The target was a DUF2384 domain-containing protein from bacteria of the order Hyphomicrobiales.

Target sequence: MFTPRELEIAASAVVRLFRKWDLSDGTACQILGNLAPETYSAWQRSDFGQIDQDVGIRLSLLIGIHKCLRTLFKDPERGYSWIRIANSAFDHLPPLEVMAKGDIASLAYVRARLETMMTDVSSW

The binder was a nanobody of 116 residues, numbered here sequentially along the chain rather than by an antibody scheme.

Starting nanobody: QVQLQESGGGLVQPGGSLRLSCAASGDVSSIVVMGWYRQSPGKQRELVATILQTGRTKHVYSVKGRFTISRENAKNAWYLQMNSLKPEDTGVYYCHARTESMPGSWGQGTQVTVSS

Here is the predicted structure of the unmutated complex.
């Protein structure tokens, strides 16, 4: 369960991330599970209101994706542009198109692929 | 595409040292993670160490303190320094590059044999 404060902080962080990714408001709303455009506009003005727990899960996954990109790419701009590069791991779609499907599973898959790319040392 | 060539393997006595090299050519700037893997006879290929584009490294427990992965940017080369070698380190060592958008690329491997 996310607290209201945690949700607000996460939403603020994701709005800043989406600006770095240079997303249209429409795409941003799609990624957030078809968030109402007026709700997203309010977030851009730091008016967060009540944020649903399922939106919170999406926010958390997006922050995780951002963290992975910042760890992998020495130049942050390469990390921001990565979401638009057609990628064999995603059936030759850009990761942005996968995220824009709007379901939690798609976000989780993008994050998981980035984590695999970083190569965690398994127990063996 | 990225092409990888390993070198530096050989026969060494227990306690000895070897330095493996992985030379990369092609779209080298697209490499985000480089890893060394090894395959012992009759076993599956396993991760040994990784280095990220940022320079952050990880080593598996069994080689920690003995092996060090590193990179030389000027030569598009990555290294695995192997010290205090043991017979169980015997195997074929491969480098593997992960790129921004393409499937990973493997080298052809270099044999390391630790035997008295």
């Amino acid at each position: 369960m996310f607290t209201p404060r945690e949700l607000e902080i996460a939403a603020s962080a994701v709005v800043r991330l989406f600006r770095k990714w240079d997303l249209s408001d429409g795409t941003a709303c799609q990624i957030l599970g078809n968030l109402a455009p007026e709700t997203y506009s309010a977030w851009q003005r730091s008016d967060f209101g009540q944020i649903d727990q399922d939106v919170g899960i999406r926010l958390s996954l997006l922050i995780g994706i951002h963290k992975c990109l910042r760890t992998l790419f020495k130049d942050p701009e390469r990390g921001y542009s990565w979401i638009r590069i057609a990628n064999s791991a995603f059936d030759h779609l850009p990761p942005l198109e996968v995220m824009a499907k709007g379901d939690i599973a798609s976000l989780a898959y993008v994050r998981a692929r980035l984590e695999t790319m970083m190569t965690d040392v398994s127990s063996w | 595409q990225v092409q990888l060539q390993e070198s530096g393997g050989g026969l060494v006595q227990p306690g000895g040292s070897l330095r493996l090299s992985c030379a990369a050519s092609g779209d080298v700037s697209s490499i985000v993670v480089m890893g060394w893997y090894r395959q012992s006879p009759g076993k599956q290929r396993e991760l040994v160490a990784t280095i990220l584009q940022t320079g952050r490294t990880k080593h598996v427990y069994s080689v920690k303190g003995r092996f060090t992965i590193s990179r030389e940017n000027a030569k598009n080369a990555w290294y695995l320094q192997m010290n205090s070698l043991k017979p169980e380190d015997t195997g074929v060592y491969y480098c593997h590059a992960r790129t921004e958008s393409m499937p990973g690329s493997w080298g052809q491997g270099t044999q390391v044999t630790v035997s008295s």

The site comprised helices and loops in two stretches of the target, roughly Arg70 to Phe90 and Arg113 to the C-terminal tail. All structures and binding effects described here were computed, and none was measured. Each variant was made from, and compared with, the best design so far, called the reference.

The first variant changed arginine 98 to lysine, glutamate 100 to isoleucine and methionine 102 to phenylalanine, all in CDR3, and predicted affinity fell. Arg98 had hydrogen-bonded to the backbone of the target's Thr116 and Met117. Glu100 had formed a salt bridge with the target's Arg78, which isoleucine cannot do, while Met102 had only grazed the target's Ser88. The variant had no reliable pose, and the loss could not be assigned to one mutation.

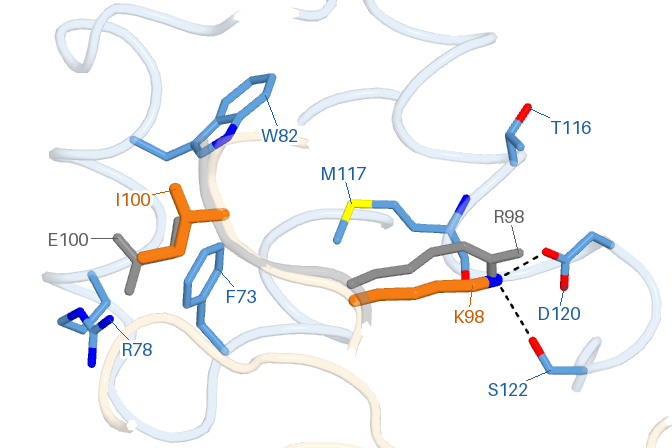
Glutamate 100 to isoleucine and arginine 98 to lysine near the target's Phe73, Arg78 and Met117, with old side chains gray, new ones orange and target residues blue. In every panel, a dashed line is a polar contact in that particular model; the text follows the consensus of the predictions, so the two can differ.

Changing threonine 99 to aspartate, also in CDR3, lowered predicted affinity sharply. The threonine had scarcely reached the target's Met117, so its contacts did not explain the loss of a credible pose. It may have helped to shape the loop.

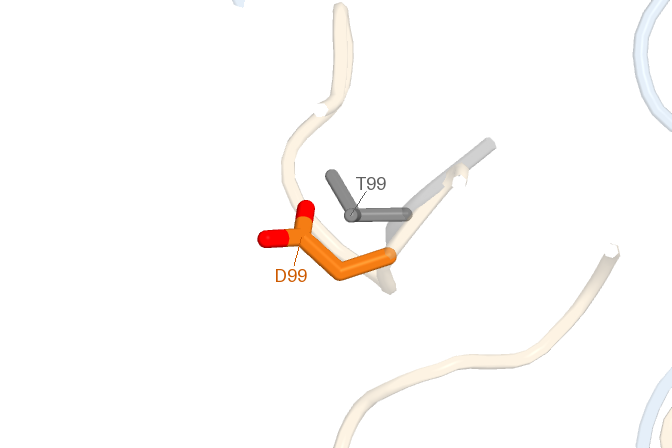
Threonine 99 to aspartate, with no target residue close enough to be drawn.

With valine 32 changed to leucine in CDR1, the nanobody was predicted to bind much more tightly. Valine had rested against the target's Leu72, Phe73 and Met117, and leucine kept the contacts with Phe73 and Met117. It gained no new partner, but its longer side chain plausibly fitted this hydrophobic patch more closely. This variant became the reference.

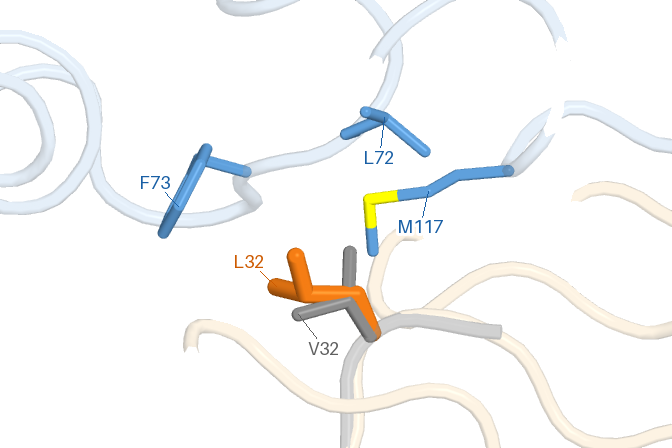
Valine 32 to leucine beside the target's Leu72, Phe73 and Met117.

Threonine 54 to leucine in CDR2, together with glutamate 100 to aspartate and serine 101 to leucine, caused a large fall in predicted affinity. Thr54 had lain against the target's Lys74, and the backbone of Ser101 had hydrogen-bonded to the target's Ser88. Aspartate kept the charge of Glu100 but, being shorter, may not have reached the target's Arg78. No dependable pose emerged to separate these effects.

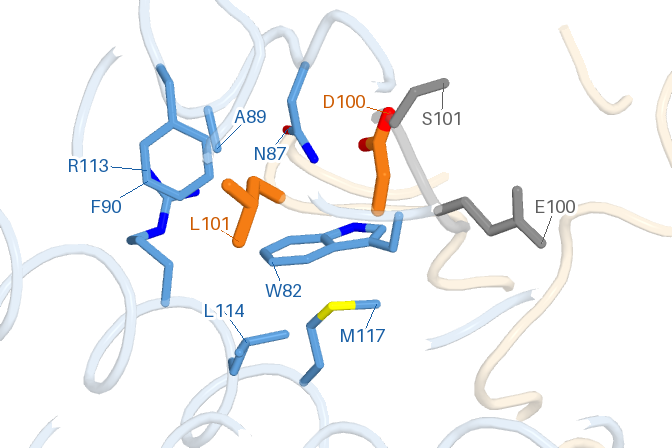
Glutamate 100 to aspartate and serine 101 to leucine, laid onto the reference pose near the target's Trp82, Asn87 and Ala89.

A variant combining leucine 32 to isoleucine, arginine 98 to leucine and glutamate 100 to leucine was predicted to bind far more weakly. It could not be placed on the target with confidence. Leucines could supply neither the side-chain hydrogen bonds of Arg98 nor the salt bridge of Glu100, and isoleucine altered the shape presented to the target's Phe73 and Met117. Any of these could have contributed.

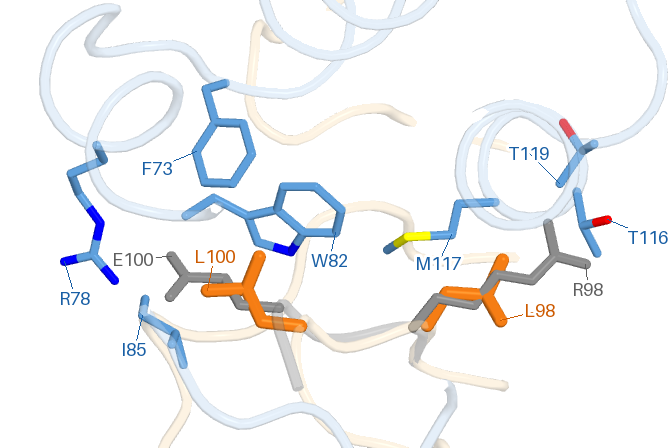
Arginine 98 to leucine and glutamate 100 to leucine, laid onto the reference pose near the target's Phe73, Arg78 and Met117.

When valine 33 was changed to asparagine, threonine 50 to serine and leucine 52 to threonine, predicted affinity dropped steeply. Val33 in CDR1 had lightly touched the target's Leu72, Met117 and Thr119. In CDR2, Thr50 had packed against the target's Thr119, and Leu52 against its Thr71 and Trp124. Each replacement was smaller or more polar, so together they probably eroded the nonpolar face of the binder, although the pose was too uncertain to show this.

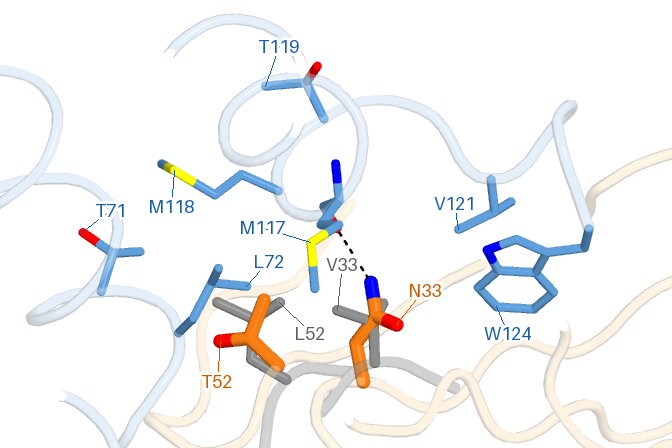
Leucine 52 to threonine and valine 33 to asparagine near the target's Thr71, Leu72, Met117 and Trp124.

Predicted affinity rose with arginine 56 to phenylalanine in CDR2, combined with arginine 98 to aspartate and proline 103 to isoleucine in CDR3. Arg56 had lain against the target's Trp124, whereas Phe56 met its Thr71. Asp98 still touched the target's Met117 but lacked the arginine's hydrogen bonds, and residue 103 remained at the edge, near the target's Ser88.

Elsewhere, the binder's Val33 settled against Met117 and its Thr54 hydrogen-bonded to the backbone of Thr71, while contacts from its Thr50 to Thr119, Thr54 to Lys74 and Lys58 to Trp124 were lost. This variant alone could not show which mutation helped, and all three were carried into the new reference.

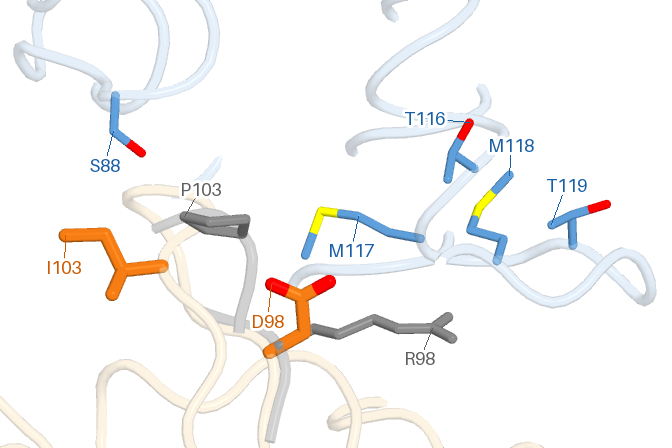
Arginine 98 to aspartate and proline 103 to isoleucine near the target's Ser88, Thr116, Met117 and Thr119.

Leucine 32 to tyrosine brought a steep decline in predicted affinity. In this reference, leucine nestled among the target's Leu72, Phe73 and Met117. The tyrosine variant had no convincing pose, suggesting that the patch could not accommodate a large ring bearing a hydroxyl group.

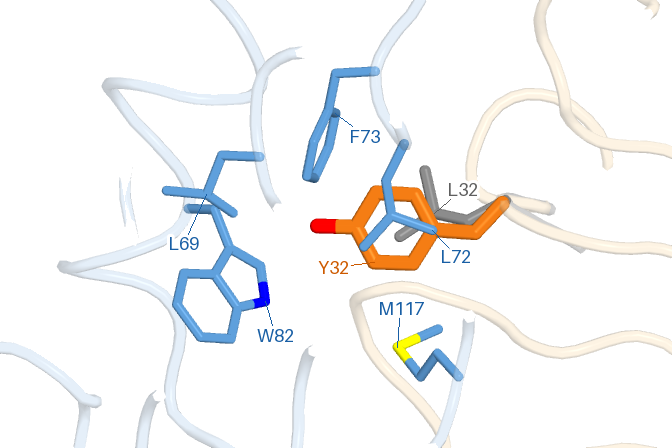
Leucine 32 to tyrosine, laid onto the reference pose beside the target's Leu72, Phe73 and Met117.

After glutamate 100 was changed to proline, the nanobody was predicted to bind much more weakly and could not be reliably positioned. Besides pairing with the target's Arg78, the glutamate had packed against Phe73 and made hydrogen bonds from its own backbone to Trp82 and Asn87. Proline has no charge, lacks an amide hydrogen and restricts the backbone, so it may have disrupted both the salt bridge and the loop.

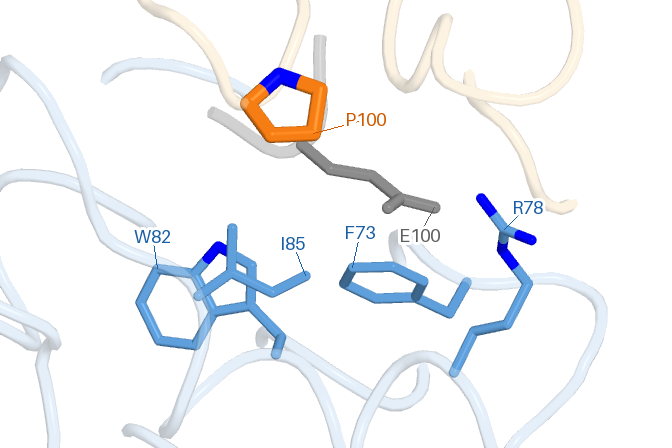
Glutamate 100 to proline, laid onto the reference pose near the target's Phe73, Arg78 and Trp82.

Methionine 102 to phenylalanine, now tested alone, reduced predicted affinity. By this stage Met102 occupied a pocket lined by the target's Trp82, Asn87, Ala89, Arg113, Leu114 and Met117. Phenylalanine kept all these neighbors and added a hydrogen bond from its backbone to the target's Ser88, so lost contacts were not the explanation. A flexible methionine may simply have followed the pocket's shape better than a rigid ring.

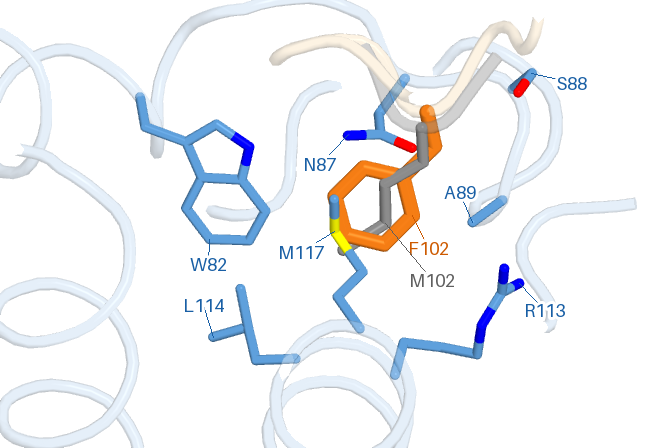
Methionine 102 to phenylalanine among the target's Trp82, Asn87, Ala89, Arg113, Leu114 and Met117.

Exchanging phenylalanine 56 for leucine left predicted affinity essentially unchanged. The ring had rested on the target's Thr71, which leucine only brushed, implying that this contact contributed little. The reference kept Phe56.

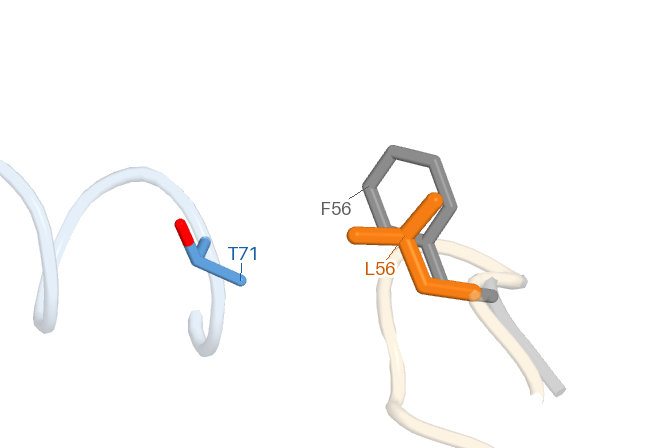
Phenylalanine 56 to leucine beside the target's Thr71.

Returning isoleucine 103 to proline gave a variant predicted to bind more weakly. Both residues made only glancing contact with the target's Ser88, but with proline the neighboring Met102 lost its packing against the target's Trp82, Ala89 and Arg113. Position 103 therefore seemed to act indirectly, with proline constraining the loop so that the methionine could not seat fully.

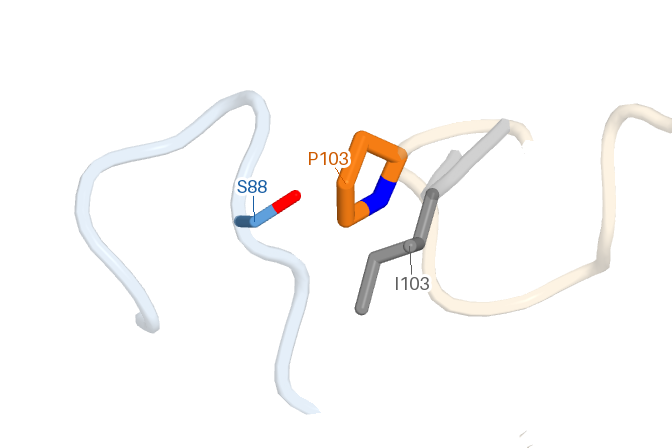
Isoleucine 103 to proline near the target's Ser88.

Leucine 32 to glycine, leucine 52 to asparagine and serine 101 to alanine together produced a large drop in predicted affinity and no trustworthy pose. Glycine removed the side chain that had met the target's Leu72, Phe73 and Met117. Leu52 had been only loosely in touch with the target's Thr71 and Leu72, and Ser101 had bonded to its Ser88 through the backbone, which alanine retains. The emptied hydrophobic patch was thus a likely cause, though it was not tested alone.

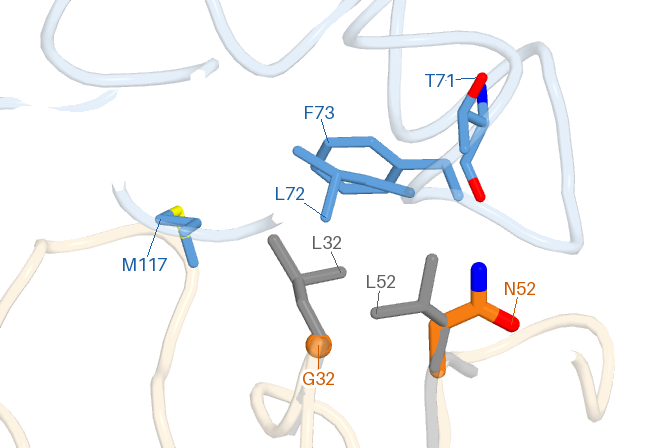
Leucine 32 to glycine and leucine 52 to asparagine, laid onto the reference pose near the target's Thr71, Leu72, Phe73 and Met117.

Predicted affinity fell sharply when valine 33 was changed to leucine. Both side chains packed against the target's Met117, so the contacts offered no explanation. The compact, beta-branched valine may have suited the available space or the local backbone better.

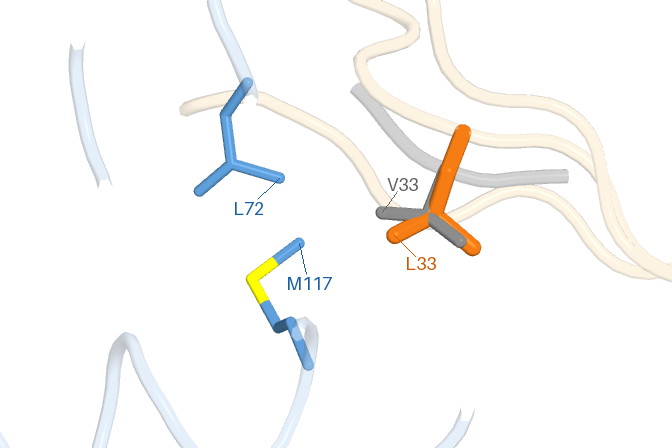
Valine 33 to leucine beside the target's Leu72 and Met117.

Isoleucine 103 to leucine made no appreciable difference to predicted affinity, and the reference kept isoleucine. Either residue just skimmed the target's Ser88. This fitted the idea that freedom from proline mattered more here than the exact shape of the side chain.

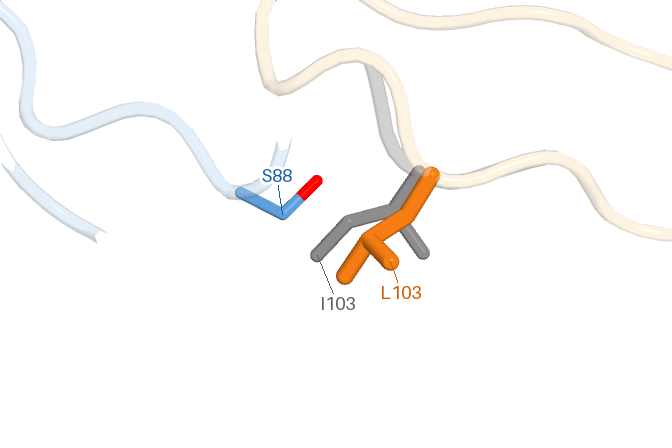
Isoleucine 103 to leucine near the target's Ser88.

Changing leucine 32 to phenylalanine made predicted binding far weaker. As with tyrosine, no credible pose replaced the one in which leucine met the target's Leu72, Phe73 and Met117. Since phenylalanine has no hydroxyl, the bulk of the ring was the likelier problem in both cases.

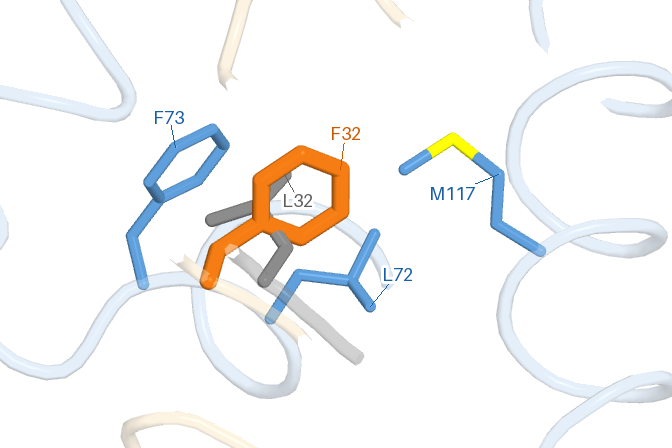
Leucine 32 to phenylalanine beside the target's Leu72, Phe73 and Met117.

A variant carrying glutamine 53 to aspartate in CDR2, aspartate 98 to arginine and methionine 102 to phenylalanine was predicted to bind more weakly. Asp53 preserved the glutamine's packing and hydrogen bond at the target's Lys74. Arg98 touched the target's Met117 without recovering its earlier hydrogen bonds, and Phe102 sat in the pocket but lost the target's Asn87. The binder's Ser29 and Thr50 gained contacts with the target's Arg78 and Val121 respectively, while its Val33 slipped off Met117. Phe102, already unfavorable alone, probably contributed to the decline.

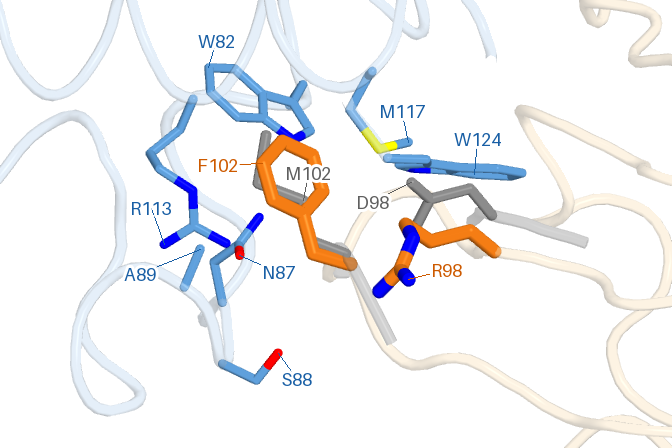
Methionine 102 to phenylalanine and aspartate 98 to arginine near the target's Trp82, Asn87, Arg113 and Met117.

On its own, aspartate 98 to arginine raised predicted affinity. Where aspartate had merely packed against the target's Met117, arginine also touched Val121 and hydrogen-bonded to the backbone of Thr116, Met117 and Thr119. These residues lie where a helix ends, and the exposed carbonyl groups at such a position suit a long, positively charged hydrogen-bond donor.

The framework joined in as well, with the binder's Tyr37 bonding to the backbone of the target's Val121 and the backbone of its Arg45 to the target's Ser122. Hydrogen bonds from the binder's Glu100 and Ser101 to the target's Asn87 and Ser88 were lost. This variant became the reference, and it suggested that the earlier three-mutation gain had come despite Asp98.

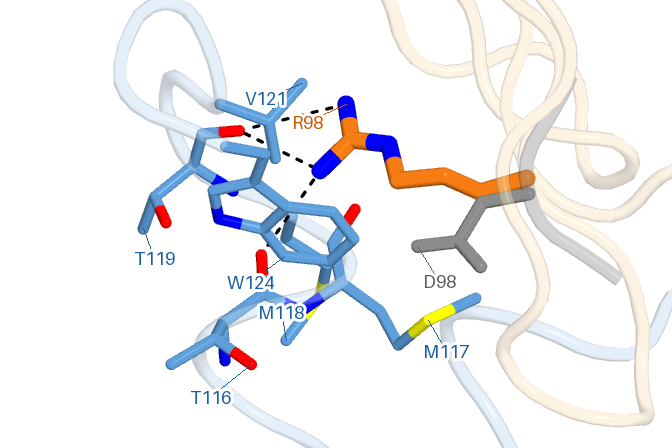
Aspartate 98 to arginine beside the target's Thr116, Met117, Thr119 and Val121.

Combining leucine 32 to isoleucine, leucine 52 to methionine and threonine 54 to asparagine led to a large fall in predicted affinity. Ile32 kept the leucine's partners on the target, and Met52 added the target's Leu72 to existing contacts with Thr71 and Met118. Asn54 gained a hydrogen bond to the backbone of the target's Arg70 but lost packing against Phe73. The binder's Ser29 gained a bond to the target's Arg78, while its Arg45 lost the one to Ser122. These modest exchanges did not account for so large a fall.

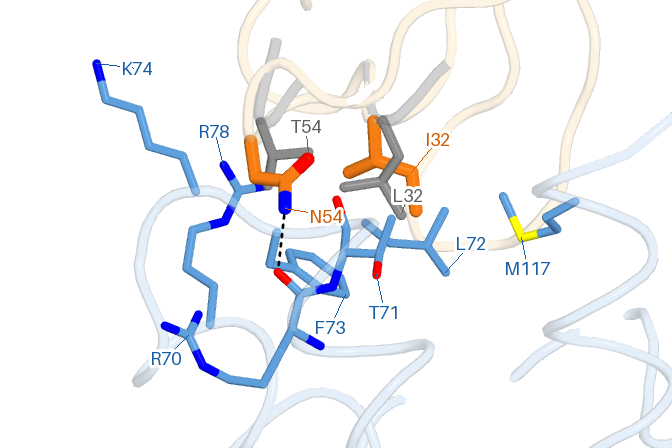
Threonine 54 to asparagine and leucine 32 to isoleucine near the target's Arg70, Thr71, Leu72, Phe73 and Met117.

The best design overall was therefore the reference with Arg98 restored. It differed from the start by valine 32 to leucine, arginine 56 to phenylalanine and proline 103 to isoleucine, and was predicted to bind far more tightly, through a confidently modelled interface.

Final nanobody: QVQLQESGGGLVQPGGSLRLSCAASGDVSSILVMGWYRQSPGKQRELVATILQTGFTKHVYSVKGRFTISRENAKNAWYLQMNSLKPEDTGVYYCHARTESMIGSWGQGTQVTVSS

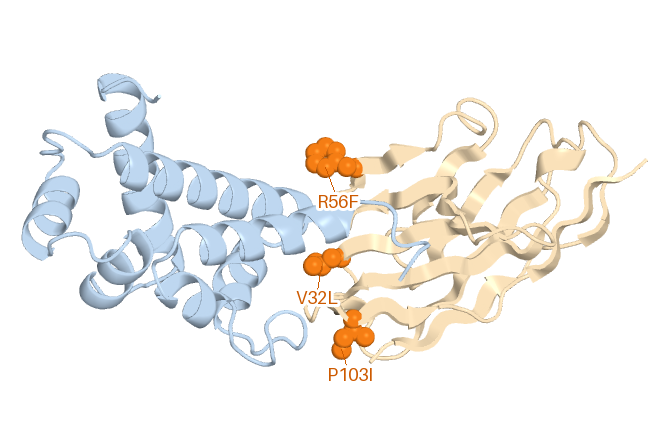
The whole final complex, with the target pale blue, the binder pale orange and the side chains that differ from the start as orange spheres.

The predictions favored closely fitted aliphatic side chains around the target's Met117: leucine at binder position 32 against Leu72 and Phe73, valine at 33, and methionine at 102 in the pocket by Trp82 and Leu114. The favored polar anchors were the binder's Arg98, bonded to the target backbone from Thr116 to Thr119, and its Glu100, paired with the target's Arg78, although the value of that charge was never isolated. In support, the binder's Leu52, Gln53 and Thr54 met the target around Thr71 and Lys74, and framework residues held the target's tail.

Position 56 accepted phenylalanine or leucine, and position 103 isoleucine or leucine. The predictions argued against aromatic rings at 32 and 102, leucine at 33, aspartate at 98 or 99, and proline at 100 or 103.